# Designing a nanobody against a DUF2147 protein

The target is a DUF2147 domain-containing protein from Alphaproteobacteria, and the sequence used here may be just one domain of it.

Target sequence: MILRAFRSACAALCLALGAISAAQAAEPTGTWLTQNGDAHIRIAKCGTGMCGTIVWLRDPVDPTTGEAPIDMRNPDPSKRGRKVMGLRIFAMTPDNNGAYSGPIYSTDDGNTYPAKITLRPDEYLEIQGCSGSVCGKELWRKVE

The site spans several strands and their neighbouring loops. The strands offer hydrophobic side chains such as Ile54, Leu57, Ile104, Tyr113 and Ile127, while the loops carry charged ones, including Asp38, Arg58, Asp59, Arg73 and Asp108. The binder is a nanobody of 112 residues, numbered sequentially along the chain instead of by an antibody scheme.

Starting design: EVQLVESGGGLVQAGGSLRLSCVASGISFLFNRLAWYRQPPGNERDWVATISSFLIKYADSVKGRFTVSRDNAKNTLYLQMNSLEPEDTATYYCWDNSNKIWGQGTLVTVSS

The predicted pose of the binder on its target:
Amino acid sequence: MILRAFRSACAALCLALGAISAAQAAEPTGTWLTQNGDAHIRIAKCGTGMCGTIVWLRDPVDPTTGEAPIDMRNPDPSKRGRKVMGLRIFAMTPDNNGAYSGPIYSTDDGNTYPAKITLRPDEYLEIQGCSGSVCGKELWRKVE
Amino acid sequence: EVQLVESGGGLVQAGGSLRLSCVASGISFLFNRLAWYRQPPGNERDWVATISSFLIKYADSVKGRFTVSRDNAKNTLYLQMNSLEPEDTATYYCWDNSNKIWGQGTLVTVSS
Repeated sequence: MILRAFRSACAALCLALGAISAAQAAEPTGTWLTQNGDAHIRIAKCGTGMCGTIVWLRDPVDPTTGEAPIDMRNPDPSKRGRKVMGLRIFAMTPDNNGAYSGPIYSTDDGNTYPAKITLRPDEYLEIQGCSGSVCGKELWRKVE
Repeated sequence: EVQLVESGGGLVQAGGSLRLSCVASGISFLFNRLAWYRQPPGNERDWVATISSFLIKYADSVKGRFTVSRDNAKNTLYLQMNSLEPEDTATYYCWDNSNKIWGQGTLVTVSS
């Protein structure tokens, strides 16, 4: 009496462990044109956050002085001679909502305002800044 | 409703000073390019000054006499006018270039 051994065909589960590049949310790095066309802001990683620096001005010469624009409205008199070109205007950190938040410096009144930057699906960078309950919003377009 | 409302106009003697204000409602001035224009009686609207986040510019006719500033916390644009001349007589308008919105105007009359 010959017992036939049952060979079960094992379906090999091929786990294609491709390198899972976790689809990272696109970071807001790069060079951005402000909505009114006045400046390019370079955004780059700085520590765990994002720093914005002025790298281009539409009007690189102050017509009143004939010199490069300076940070003349800064509340600290010792900072008023620093050039607007190359000025860091924010250092933001990740927030709990997938954006970056932190203060932004405004050279036109020398004040700092709470702000949020959000990279939109259409690749505009949304900047929201608030002064108390009054909020403004800009869309920045990537230059490069 | 979005509005820009100028105030501070009036009658002043030559050599005098005035401070104009423009208050926004329904929008924020934060990050906006803002300007003052003026329209002399019977003439076209002329540029006076522009303020952006990074630069302030003046028309040659007002340099050294007028100062534009803003307080984004108060959503307000200012024009300080010193050493006024009869030729400065005009209706002064606030302009938000970012939103393409004019104010209603405020009349400044400078008498000799």

Every structure and effect described here is computed, based on how a predicted interface is rated, and none is measured. Each step mutates the parent, meaning the best design so far, and is compared with it.

## Step 1: methionine in place of Phe54

When methionine is modeled in place of Phe54 in CDR2, the complex is destabilized. The phenylalanine rests against the target's Ala39, Ile54, Leu57 and Val84. Methionine keeps Leu57 and Val84 and touches Asp38, but lets go of Ala39 and Ile54. A slim, flexible chain probably fills this hydrophobic patch less well than a ring. The parent stays.

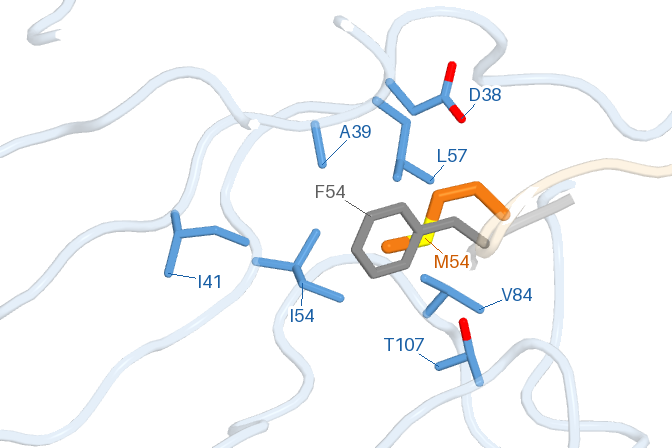
Methionine (orange) in place of Phe54 (gray), with target residues including Ala39, Ile54, Leu57 and Val84 in blue. Each close-up shows one of several predicted models, with close polar atoms joined by dashes; the discussion ignores those that don't recur across predictions.

## Step 2: glutamate in place of Arg33, phenylalanine in place of Leu55, asparagine in place of Ser98

With these mutations in CDR1, CDR2 and CDR3 respectively, predicted binding is about the same. Position 33 swaps a salt bridge with the target's Asp38 for one with Arg58, and now sits near Asp38's like charge. Phe55 keeps Asp59 but loses leucine's contacts with Asp62 and Pro69, while Asn98 gains hydrogen bonds to Asn36 and Glu138. Gains and losses may cancel, and nothing is carried forward.

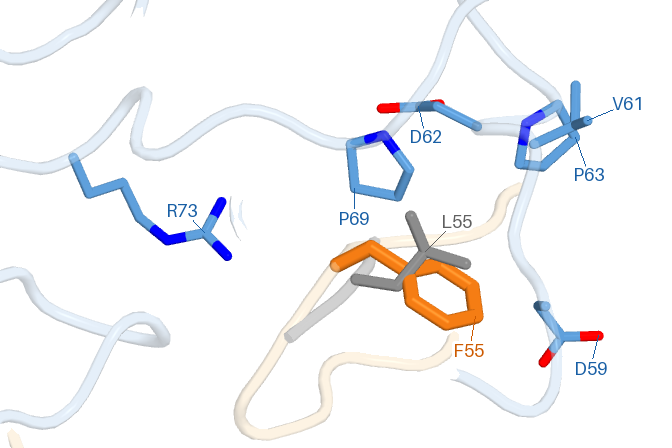
Phenylalanine in place of Leu55, with the target's Asp59, Asp62 and Pro69.

## Step 3: glutamate in place of Phe31, lysine in place of Arg33, arginine in place of Ser52

On this prediction, these CDR1 and CDR2 mutations would make binding far weaker. The variant cannot be placed reliably on the target. In the parent, Phe31 lies against the target's Ile104, Ile127, Gly129 and Glu138, and both Arg33 and Ser52 engage Asp38. Putting a carboxylate among isoleucines and beside a glutamate is one plausible problem, but no mutation is isolated. The parent stays.

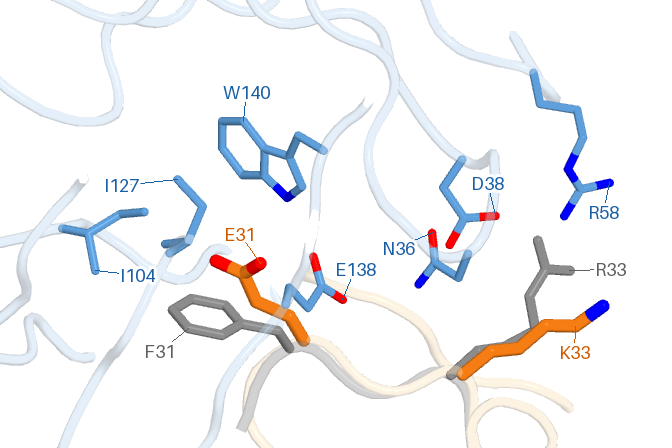
Glutamate in place of Phe31 and lysine in place of Arg33, laid onto the parent's pose near the target's Asp38, Ile104, Ile127 and Glu138.

## Step 4: proline in place of Tyr58

Proline in place of Tyr58 in CDR2 appears inconsequential for predicted binding. Either residue only grazes the target's Thr64, so there is probably little to lose here. The binder's Phe31 sheds contacts with Ile127 and Gly129 at no evident cost. Tyrosine is retained.

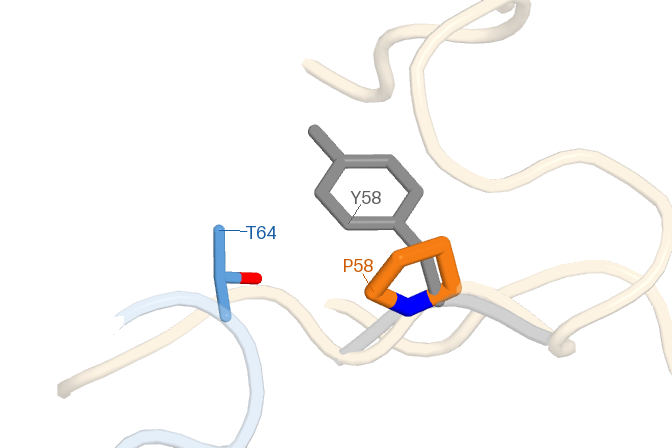
Proline in place of Tyr58, beside the target's Thr64.

## Step 5: leucine in place of Ile51

Modeling leucine in place of Ile51 in CDR2 leaves the complex essentially unaffected. Both isomers make only glancing contact with the target's Asp108, and rearranging a hydrocarbon side chain offers that acid nothing new. The parent is unchanged.

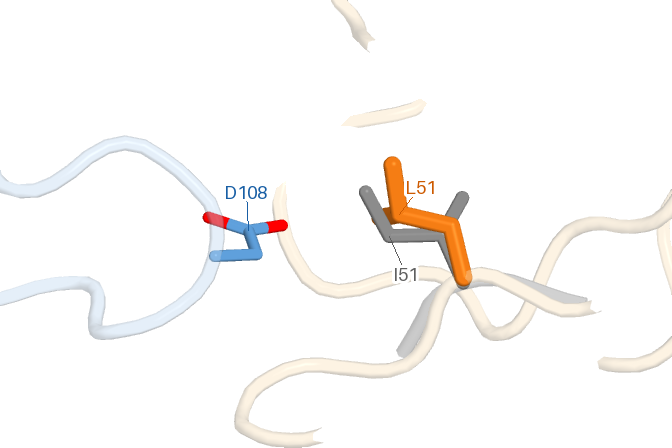
Leucine in place of Ile51, near the target's Asp108.

## Step 6: isoleucine in place of Leu30

With isoleucine in place of Leu30 in CDR1, the modeled binder plausibly binds worse. Leucine nestles against the target's Tyr113 and Gly129. Isoleucine keeps those contacts and adds Cys130, so the contacts alone do not explain the decline. Branching closer to the backbone may fit less comfortably. Leucine stays.

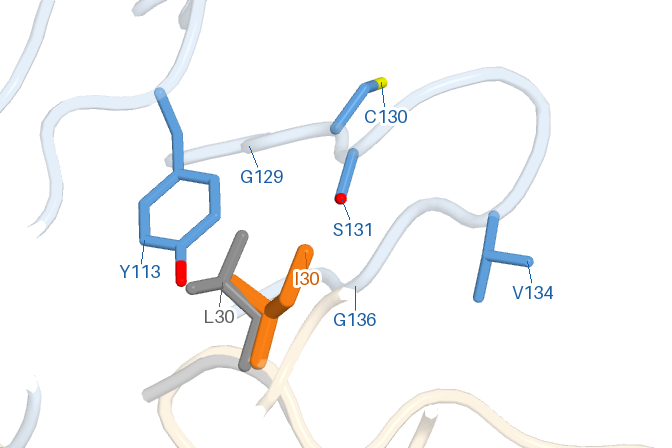
Isoleucine in place of Leu30, with the target's Tyr113, Gly129 and Cys130.

## Step 7: glutamate in place of Arg33

On this prediction, glutamate in place of Arg33 in CDR1 would make binding stronger. Arginine pairs with the target's Asp38 and hydrogen bonds to the backbone of Asn36, but also sits close to the positive Arg58. Glutamate gives up those bonds and forms a salt bridge with Arg58. Elsewhere, the binder's Phe31 shifts toward Ser106 and Asp108.

Turning repulsion into attraction may explain the gain, which the accompanying mutations apparently masked in step 2. This variant becomes the parent.

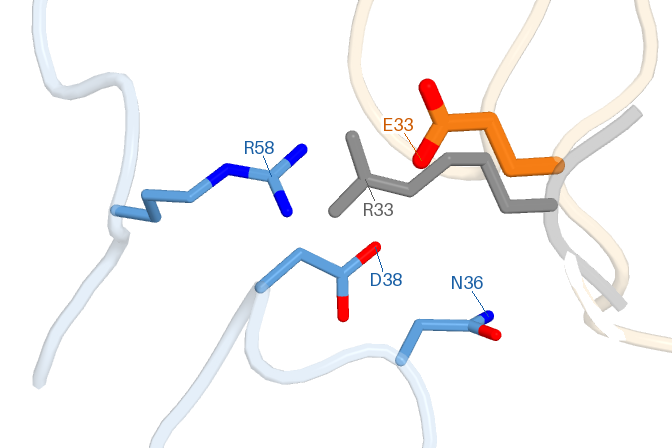
Glutamate in place of Arg33, among the target's Asn36, Asp38 and Arg58.

## Step 8: leucine in place of Phe29, alanine in place of Leu30, asparagine in place of Ile51

Together, these CDR1 and CDR2 mutations appear detrimental to predicted binding. Position 29 scarcely reaches the target's Asp108 before or after, and Asn51 hydrogen bonds to Arg73, which isoleucine simply leaned on. Ala30 loses Tyr113 and Gly129. That lost packing is a likely cost, though this step cannot separate the mutations. None is kept.

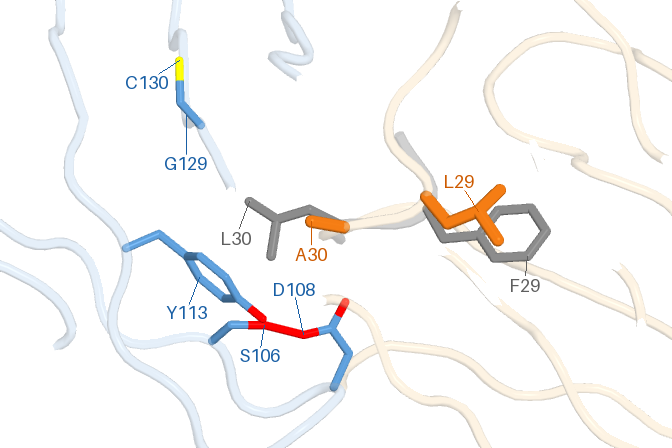
Alanine in place of Leu30 and leucine in place of Phe29, with the target's Asp108, Tyr113 and Gly129.

## Step 9: alanine in place of Ser28

When alanine is modeled in place of Ser28 in CDR1, the complex is about as stable as before. Serine touches the target's Val134 and Cys135, and alanine keeps Cys135. The hydroxyl makes no hydrogen bond to the target, which may be why it is dispensable. The parent stays.

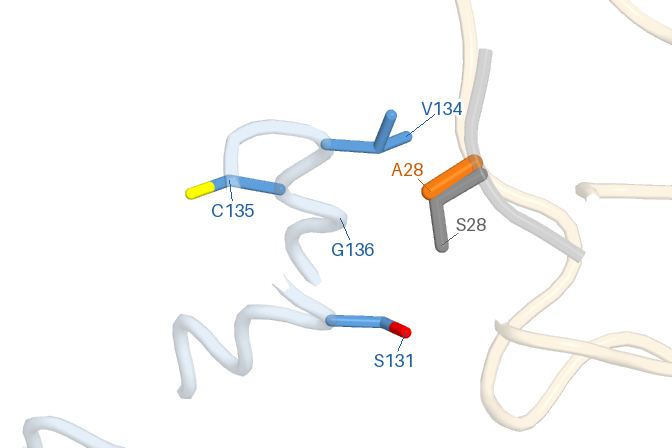
Alanine in place of Ser28, beside the target's Val134 and Cys135.

## Step 10: serine in place of Leu30

With serine in place of Leu30, predicted binding is far worse. No dependable pose emerges, so there are no new contacts to inspect. A short, polar side chain is presumably a poor substitute for leucine against the target's Tyr113 ring and Gly129. The mutation is dropped.

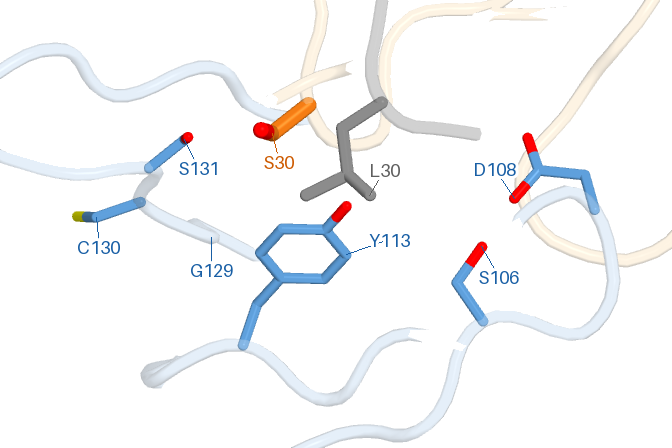
Serine in place of Leu30, with target residues including Tyr113 and Gly129.

## Step 11: alanine in place of Leu30

On this prediction, alanine in place of Leu30 would make binding far weaker. It loses the target's Tyr113 and Gly129 and merely brushes Asp108. Since alanine is nonpolar, this suggests that size matters here, while the isoleucine result points to shape as well. The milder decline in step 8 hints that the other mutations there partly compensated. Leucine stays.

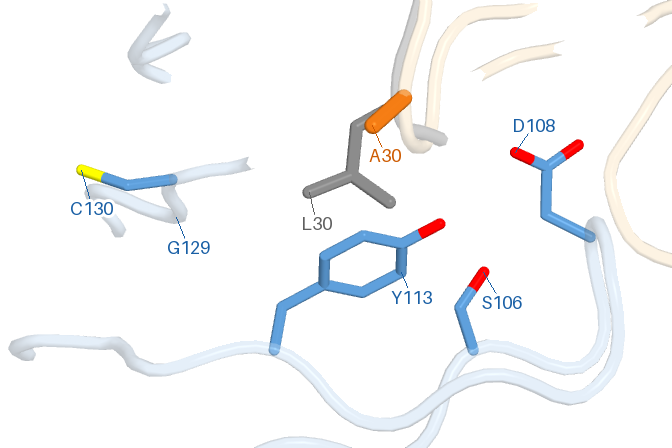
Alanine in place of Leu30, with the target's Asp108, Tyr113 and Gly129.

## Step 12: arginine in place of Ile56

Arginine in place of Ile56 in CDR2 appears beneficial to predicted binding. Isoleucine hardly reaches the target's Thr64 and Arg73. Arginine extends to Asp108, forming a salt bridge and a hydrogen bond to its backbone. It also lies against the like-charged Arg73, but the new pairing seems to outweigh that repulsion. This variant is the new parent.

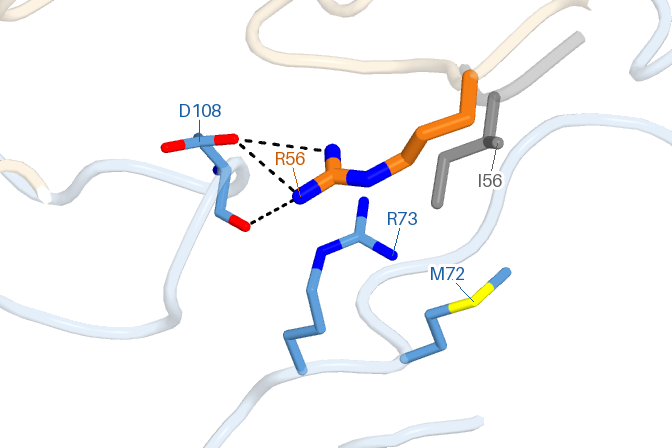
Arginine in place of Ile56, with the target's Arg73 and Asp108.

## Step 13: proline in place of Ser28, methionine in place of Leu30, glycine in place of Leu55

When these CDR1 and CDR2 mutations are modeled, the complex is strongly destabilized. The pose shifts, with Pro28 adding contacts to the target's Val134 and Gly136, and Met30 adding Ser131. Gly55 abandons Asp59, Asp62, Pro63 and Pro69. Proline and glycine both alter backbone flexibility and may reshape the loops, but the blame cannot be assigned. The parent stays.

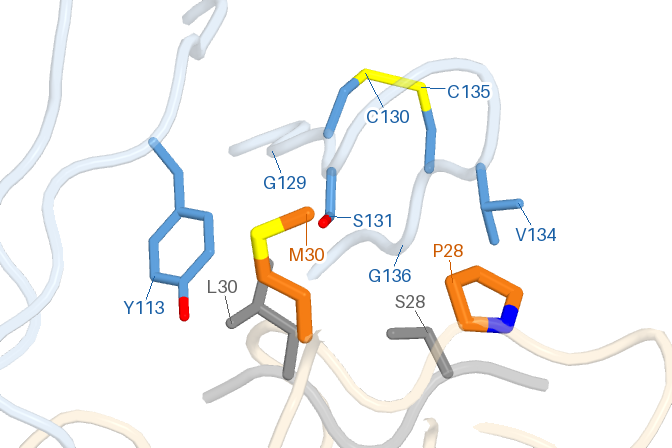
Methionine in place of Leu30 and proline in place of Ser28, with the target's Tyr113, Gly129, Val134 and Cys135.

## Step 14: alanine in place of Ser28, serine in place of Leu55, aspartate in place of Ser98

With these mutations, one in each CDR, the modeled binder plausibly binds better. Ala28 touches the target's Val134 as well as Cys135. Ser55 trades leucine's broad packing for hydrogen bonds to Arg58 and Asp59. Asp98 hydrogen bonds to Gln35 but loses serine's bond to Asn36. Elsewhere, the binder's Phe31 gains Ile127, Gly136 and Glu138, while Glu33 loses its salt bridge.

Ala28 made little difference alone in step 9, which points to Ser55, Asp98 or the combination. All three are carried forward.

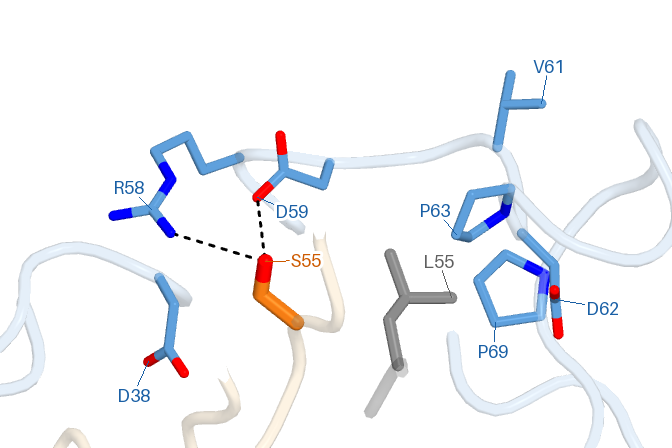
Serine in place of Leu55, with the target's Arg58, Asp59, Asp62 and Pro63.

## Step 15: phenylalanine in place of Ile27, valine in place of Phe31, leucine in place of Ser53

On this prediction, these CDR1 and CDR2 mutations would make binding far weaker. The variant finds no convincing placement. In the parent, Ile27 only skims the target's Val134, Ser53 bonds through its backbone to Asp38, and Phe31 spreads across a patch including Ile104, Ile127 and Glu138. Valine could hardly cover that surface, though the added bulk at 27 or 53 may also interfere. None is kept.

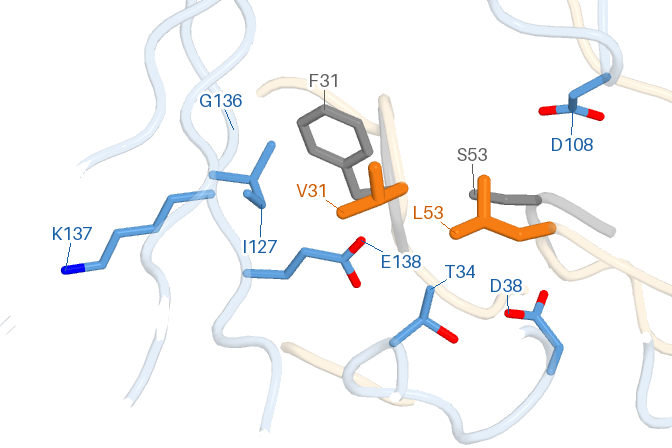
Valine in place of Phe31 and leucine in place of Ser53, laid onto the parent's pose near the target's Asp38, Ile127 and Glu138.

## Step 16: tyrosine in place of Ser55

Tyrosine in place of Ser55 in CDR2 appears detrimental to predicted binding. It touches the target's Asp38, Arg58 and Asp59 and still hydrogen bonds to Arg58, but loses the bond to Asp59. The binder's Arg56 also loses its salt bridge with Asp108. Those polar interactions seem to be worth more than the extra packing. Serine stays.

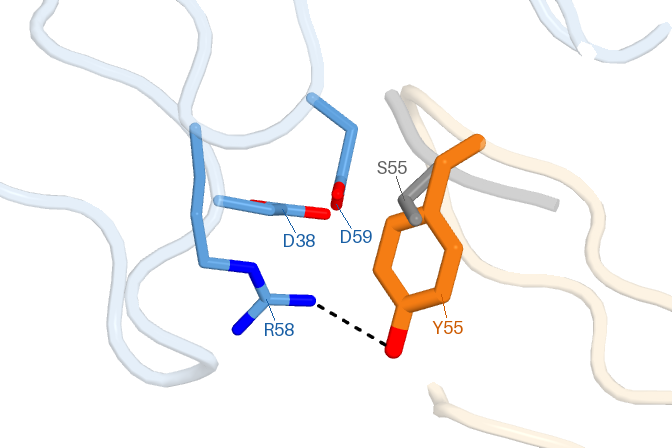
Tyrosine in place of Ser55, with the target's Asp38, Arg58 and Asp59.

## What this target wants from a binder

The best design comes from step 14 and is predicted to bind far better than the start, with a confidently modeled interface. It carries Ala28, Glu33, Ser55, Arg56 and Asp98.

Final design: EVQLVESGGGLVQAGGSLRLSCVASGIAFLFNELAWYRQPPGNERDWVATISSFSRKYADSVKGRFTVSRDNAKNTLYLQMNSLEPEDTATYYCWDNDNKIWGQGTLVTVSS

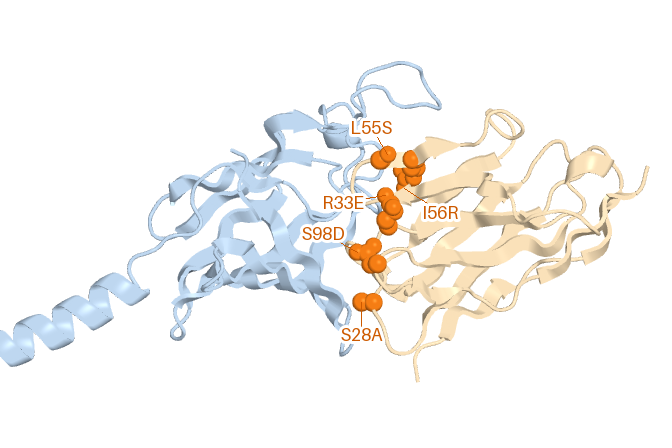
The final complex, with the target in pale blue, the binder in pale orange and the side chains that differ from the start as orange spheres.

The predictions favor hydrophobic anchors that fit closely: the binder's Leu30 against the target's Tyr113 and Gly129, Phe54 on the patch around Ile54 and Leu57, and Phe31 over Ile104 and Ile127. The case for Phe31 is less direct, since it is only ever replaced alongside other residues.

Around these anchors, they favor polar side chains matched to the target's loops. Arginine at binder position 56 reaches Asp108, and serine at 55 bonds to Arg58 and Asp59. Glutamate is preferred to arginine at 33, although its salt bridge is absent from the final model. The binder's unmutated Ser52, Lys57, Arg70 and Asn72 also engage the target's aspartates, while positions 28, 51 and 58 tolerate the single mutations tried.

The predictions disfavor shrinking Leu30 or moving its branch, giving up the ring at 54 or probably at 31, and putting tyrosine at 55. Extra contacts alone are no guarantee of stronger predicted binding.